Engineer: The target is an OmpR/PhoB-type domain-containing protein from Candidatus Pelagibacterales: MVSLLARYKFKKSSFINLRGYTIDKNKRRIKKNNLILQLTEKEINFLILFSQNNQPLSRNFILKNVWNYSSKSDTHTVETHIHRLRKKFLEKFKDSNFIKNNDKGYYI

The starting minibinder, with 94 residues, is: NEDEGLSPAEKKAKKLLKKLLKKQSAPEVKKFRKFLKKNKASFSMRDKILMGIDKLEVGANDAKGFKKISKGDMKILKKAQKEVEAAMAKAAAQ

Backbone model:
């Protein structure tokens, strides 16, 4: 018999629903309707992080949780990856407002 | 000419953004400016406008030495952001 903890961990690791999209963690894909976007490892980790938080995420919080602190020499990383991810969503899903920002950080 | 096809609001924001980014003493802003210059061929002017606005809007949260942007300046930048996004969406749709 699968324990409740094992079923919980399996459920967390398979699929995520985020703003009407379905994220497939194992295949690193996000889909809506019949459209599928393949993601990089950093992009999927961004989306997982947003799904786990209901408040704006600061640049340093994203850097810590996606690049593991040790990326101090790569100071352009968050802004560049957010911009590229926004372009992918615009081009694939025609969604220009998926990732938003204010003076406290990025949010969905 | 990199300004080719930019609206008056986009051109105004480009000039303001350059001024505001140069005024920041935070090391991460200086590194960001160097990165854009080193990778000039990889980014359109509209790409640079969007990334620069992001840097100024969210940079204050965690950046030592970051100087917050005035409401008036941010309003100008956010207006241009919407125009850039609309232009990019139109291009993507054909």
């Amino acid at each position: 018999m699968v324990s409740l903890l094992a079923r919980y961990k399996f459920k967390k690791s398979s699929f995520i629903n985020l703003r009407g999209y379905t994220i497939d963690k194992n295949k690193r894909r996000i889909k809506k309707n019949n459209l599928i976007l393949q993601l990089t490892e950093k992009e999927i980790n961004f989306l997982i992080l947003f799904s786990q938080n209901n408040q704006p995420l600061s640049r340093n919080f994203i850097l810590k949780n996606v690049w593991n602190y040790s990326s101090k020499s790569d100071t352009h990383t968050v802004e560049t990856h957010i911009h590229r991810l926004r372009k992918k969503f615009l081009e694939k899903f025609k969604d220009s407002n998926f990732i938003k920002n204010n003076d406290k950080g990025y949010y969905i | 000419n990199e300004d080719e096809g930019l609206s008056p609001a986009e051109k105004k924001a480009k000039k303001l953004l350059k001024k505001l980014l140069k005024k920041q003493s935070a090391p991460e802003v200086k590194k960001f400016r160097k990165f854009l210059k080193k990778n000039k061929a990889s980014f359109s002017m509209r790409d640079k406008i969007l990334m620069g606005i992001d840097k100024l809007e969210v940079g204050a949260n965690d950046a030592k030495g970051f100087k917050k942007i005035s409401k008036g300046d941010m309003k100008i930048l956010k207006k241009a952001q919407k125009e850039v996004e609309a232009a990019m969406a139109k291009a993507a749709a054909q």

Where do they meet?

Analyst: Mainly along the binder's third helix. Its D47, L50 and M51 lie against target H83, while D47, D54 and K55 form salt bridges with target K87, R86 and E79, respectively. Binder F35, on the second helix, touches target H76, and loop residue V58 rests on target N101, G105 and Y106. All structures and binding effects here come from computation rather than measurement.

Engineer: Does D47→T + L50→H + E57→K loosen the binder's hold?

Analyst: Yes, the predicted hold is reduced, with no reliable placement. These third-helix changes remove the charge pairing with target K87, put a polar ring against target H83 and reverse a charge beside target N101. Any could be responsible.

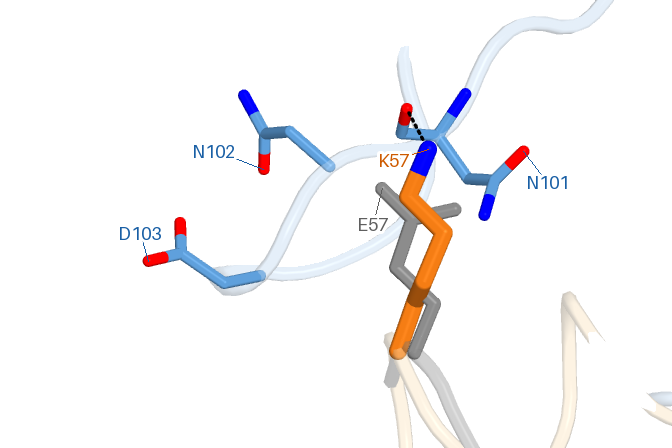
E57→K near target N101, N102 and D103, with the old side chain gray, the new one orange and target residues blue. The close-ups each come from a single predicted structure, whose polar contacts are dashed; the description keeps to bonds found in a majority of the models.

Engineer: How would G59→L fare against the running best?

Analyst: Likely worse, and its position is uncertain. This loop glycine has no lasting target contact, so contacts offer no explanation. The loop may need a backbone shape that glycine adopts more easily.

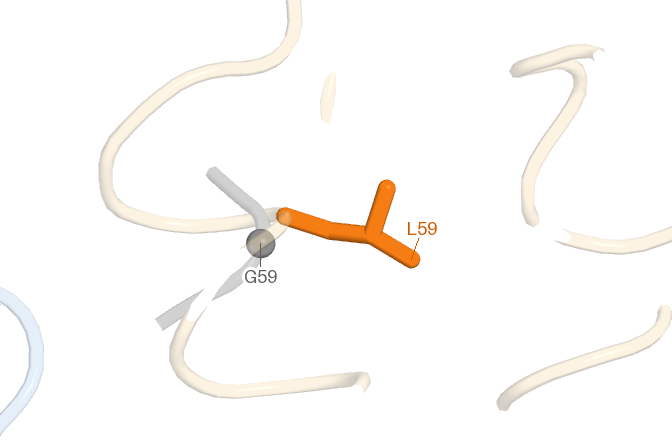
G59→L laid onto the earlier pose, with no target residue close enough to draw.

Engineer: Is the Q81→K variant a weaker or stronger partner?

Analyst: Much stronger, it is predicted, and it becomes the running best. The fourth-helix glutamine only grazes target N101, whereas lysine hydrogen-bonds to it, despite the like charge of target R86 nearby. Binder F32 also gains contact with target H76, so the benefit may extend beyond one bond.

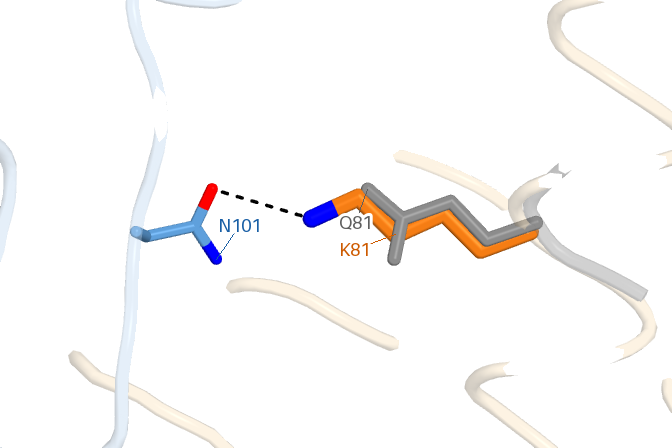
Q81→K beside target N101.

Engineer: Is K55→R beneficial, detrimental or neutral?

Analyst: Beneficial in the prediction, so it is carried forward too. Arginine keeps the salt bridge to target E79 and adds packing against target R59, while binder M51 now reaches E79. Its broad, flat tip may supply contact that lysine cannot.

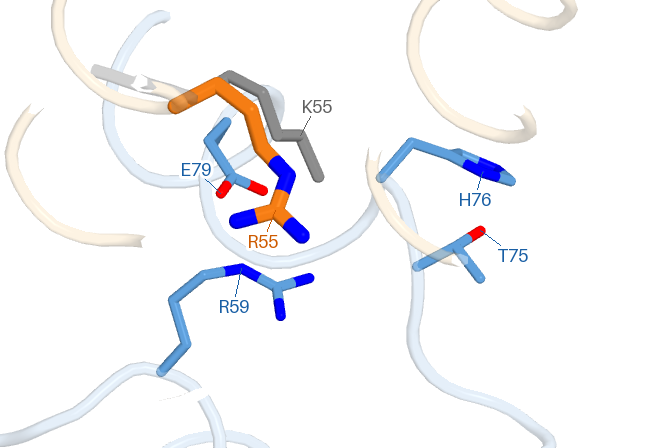
K55→R among target R59, T75, H76 and E79.

Engineer: What would you expect from D54→I + V58→M + D62→T?

Analyst: Expect much weaker binding, without a dependable pose. Isoleucine cannot replace D54's salt bridge to target R86. The loop substitutions also alter V58's seat on target Y106 and D62, which in the running best lies along target S58, R59 and N60. Their effects cannot be separated here.

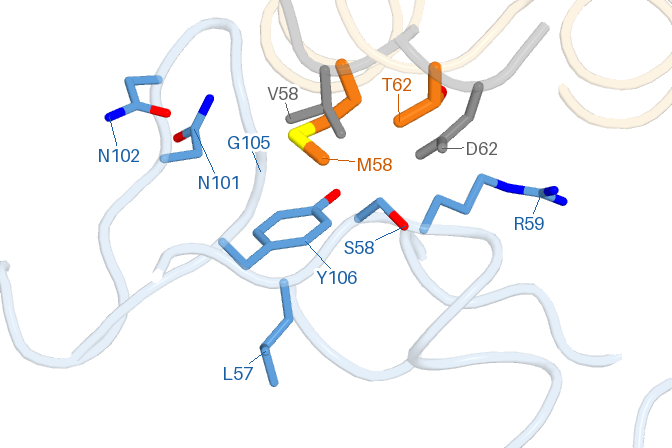
V58→M + D62→T near target S58, R59, N101 and Y106.

Engineer: Might D54→P + D62→S + A92→Y bind more poorly?

Analyst: Yes, far poorer binding is expected, and no clear pose emerges. Proline removes the charge facing target R86 and may distort the third helix. Serine removes the loop's acid, and tyrosine adds bulk where alanine fits against target L90.

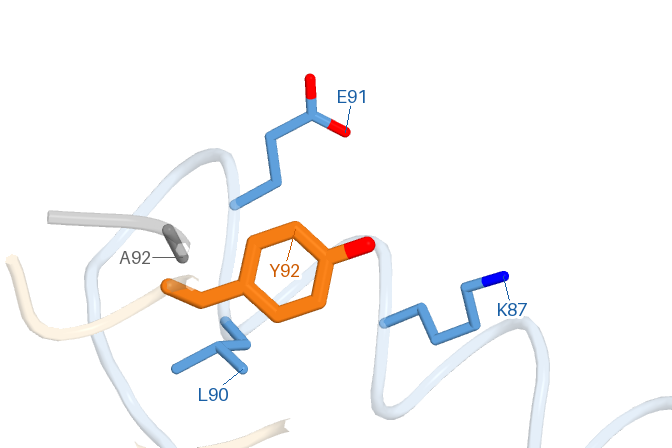
A92→Y near target K87, L90 and E91.

Engineer: Does K81→R reduce the hold?

Analyst: No, the modelled hold is about the same, and lysine stays. Arginine packs against target N101 instead of hydrogen-bonding to it. Binder E57 also loses its bond to N101, but D54 gains one to target Y106. Either long, basic side chain seems acceptable.

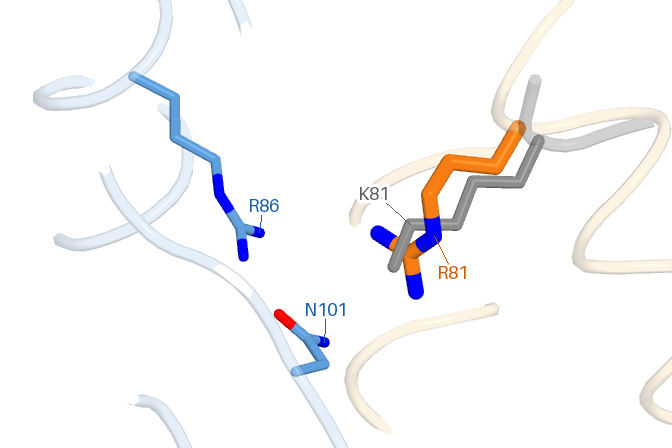
K81→R beside target R86 and N101.

Engineer: How would D62→T alone compare with the running best?

Analyst: Likely worse. Aspartate hydrogen-bonds to the backbone of target R59 and touches its neighbours S58 and N60, whereas threonine only brushes R59. A branched, neutral side chain apparently anchors this loop less well.

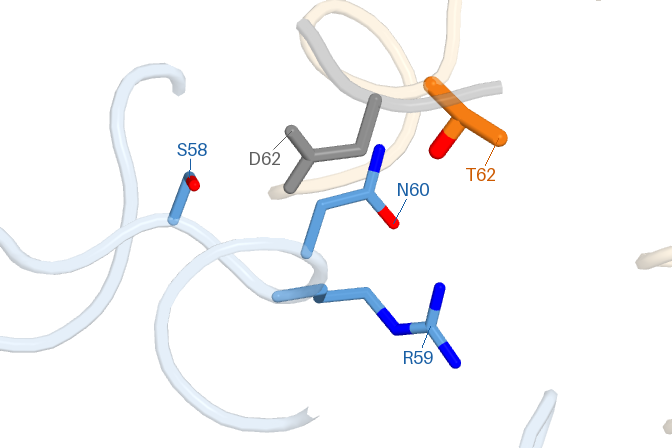
D62→T beside target S58, R59 and N60.

Engineer: Does K31→M + F43→D + L50→F make a weaker or stronger partner?

Analyst: A far weaker one, the prediction suggests. Binder D43 gains a salt bridge to target R84, F50 touches target H83 and R86, and M31 skims target T75. Losing the loop phenylalanine's packing on target T80 may outweigh those gains, though this trial cannot isolate it.

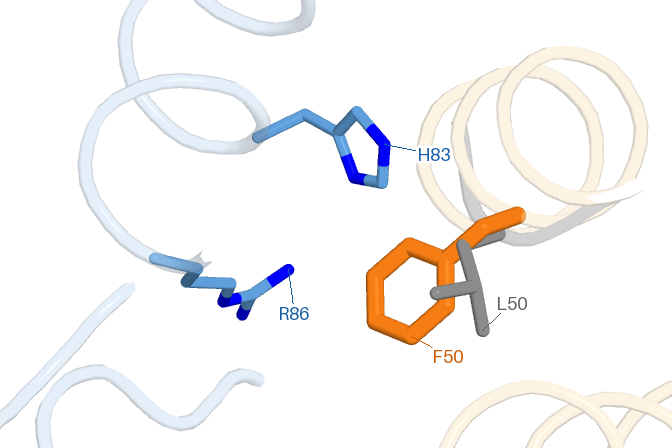
L50→F beside target H83 and R86.

Engineer: Choose one label for K31→M + D47→S + N61→D: beneficial, detrimental or neutral.

Analyst: Strongly detrimental, as computed, with no trustworthy placement. Serine cannot reproduce D47's salt bridge to target K87. Binder N61 donates a hydrogen bond to the backbone of target D103, which aspartate is unsuited to do. K31 has no regular contact to lose.

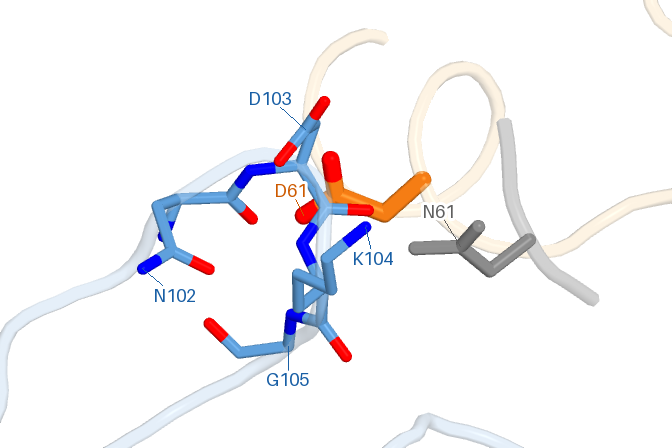
N61→D laid onto the earlier pose near target N102, D103, K104 and G105.

Engineer: What would you expect from K31→R?

Analyst: Expect roughly unchanged binding, so lysine remains. This second-helix position sits at the interface's edge, and arginine makes only glancing contact with target H76, probably too little to matter.

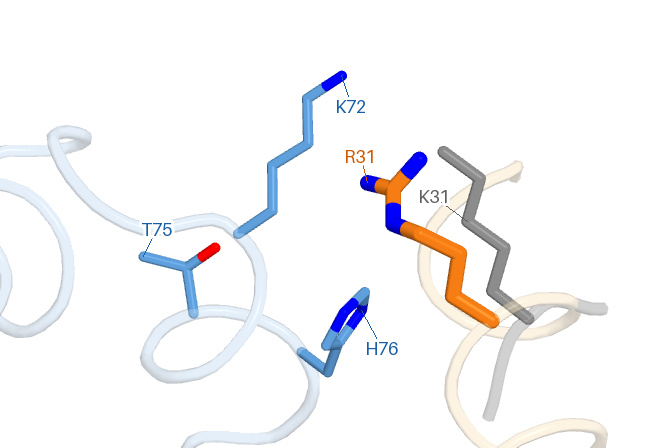
K31→R near target K72, T75 and H76.

Engineer: Might D62→Y bind more poorly?

Analyst: Yes, poorer binding is expected. Tyrosine lies against target R59 but gives up aspartate's hydrogen bonds there and at target N60. Binder R55 also loses its packing with R59. As with threonine, the small acid seems better suited.

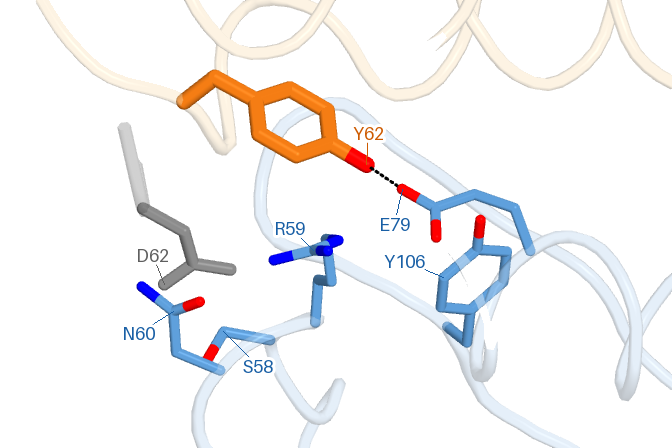
D62→Y near target S58, R59, N60 and Y106.

Engineer: Does F35→M weaken the hold?

Analyst: Yes, the predicted hold drops sharply and the pose becomes uncertain. Phenylalanine covers target H76 and T80. Methionine is also hydrophobic, so the ring's rigid, flat shape is probably what counts.

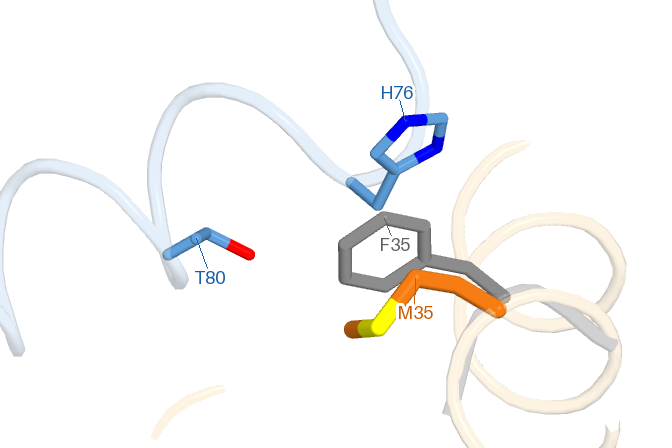
F35→M laid onto the earlier pose beside target H76 and T80.

Engineer: How would R55→F fare relative to the running best?

Analyst: Likely worse. The ring still touches target E79 but cannot form a salt bridge, and the packing on target R59 disappears. Flatness without charge seems insufficient here.

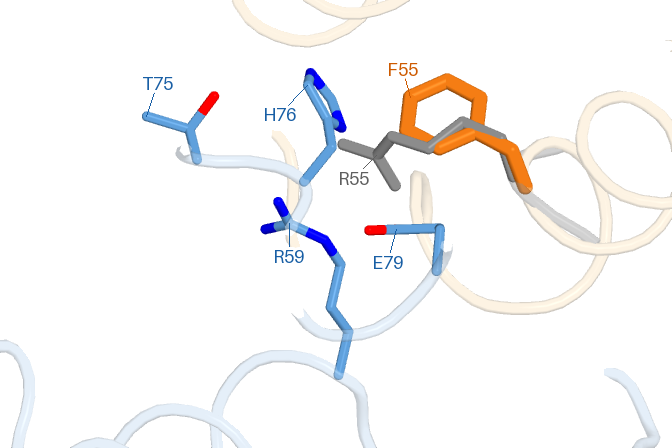
R55→F among target R59, T75, H76 and E79.

Engineer: Is R55→K + E57→D + N61→D a weaker or stronger partner?

Analyst: Weaker, by prediction. Lysine keeps the bridge to target E79 and bonds to target T75, but stops packing on target R59, reversing the earlier gain. The shorter D57 loses its hydrogen bond to target N101, and D61 no longer holds target D103.

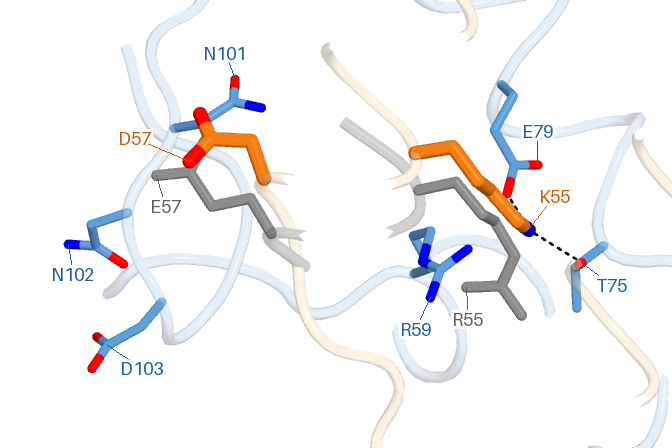
R55→K + E57→D near target R59, T75, E79 and N101.

Engineer: Is F35→G + D47→L + K81→L beneficial, detrimental or neutral?

Analyst: Very detrimental in the model, which finds no convincing pose. Glycine strips away the ring on target H76 and may loosen the second helix. The leucines cannot supply the polar bonds to target H83, K87 and N101.

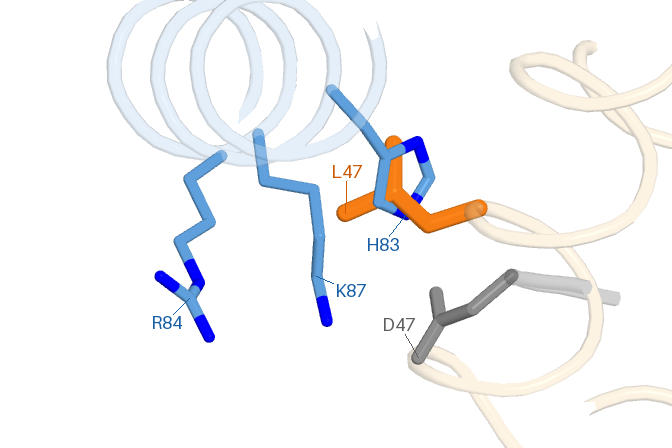
D47→L laid onto the earlier pose near target H83, R84 and K87.

Engineer: What would you expect from S25→K + E85→W + A89→L?

Analyst: Expect much stronger binding, making this the running best. On the fourth helix, E85 has no steady partner, but tryptophan spreads across target R86, K87, L90 and S96. Leucine packs against target L90 and K94, where alanine hardly reaches. Position 25 stays clear of the target, while binder E28 gains hydrogen bonds to target T75. Covering the hydrophobic patch around L90 plausibly explains the gain, but no substitution is tested alone.

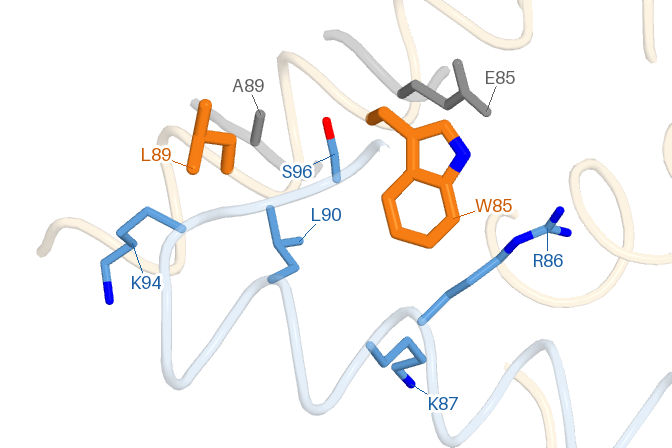
E85→W + A89→L against target R86, K87, L90, K94 and S96.

Engineer: Which design is best overall?

Analyst: The one carrying S25→K + K55→R + Q81→K + E85→W + A89→L. It has a confidently modelled interface and is predicted to bind far better than the start: NEDEGLSPAEKKAKKLLKKLLKKQKAPEVKKFRKFLKKNKASFSMRDKILMGIDRLEVGANDAKGFKKISKGDMKILKKAKKEVWAAMLKAAAQ

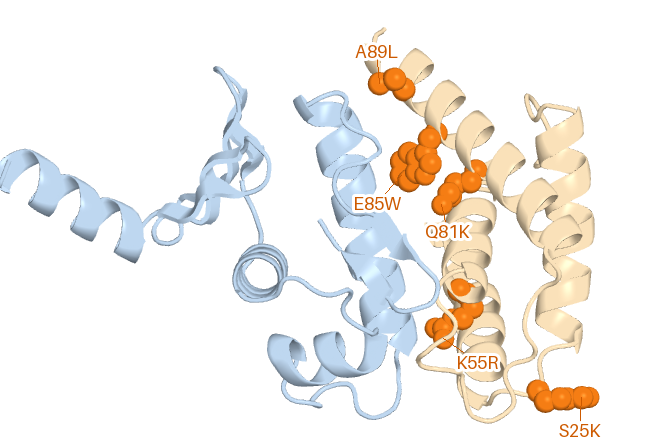
The final complex, with the target pale blue, the binder pale orange and side chains differing from the start as orange spheres.

Engineer: What does this target want from a binder?

Analyst: The predictions favor a polar centre flanked by hydrophobic packing. Single substitutions support an aromatic ring at binder position 35 against target H76, arginine at 55 between target E79 and R59, and aspartate at 62 beside R59. They also favor glycine at 59, and lysine or arginine over glutamine at 81, although K81 is not among the final design's contacts.

Combined substitutions suggest, less firmly, keeping binder acids at 47 and 54 for target K87 and R86, F43 for target T80, L50 for target H83 and V58 for target Y106. They also support large hydrophobic side chains at 85 and 89 around target L90. Avoid neutralizing the salt bridges, swapping out the ring at 35 or adding bulk at loop positions 59 and 62, and do not assume that a new contact repays a lost one.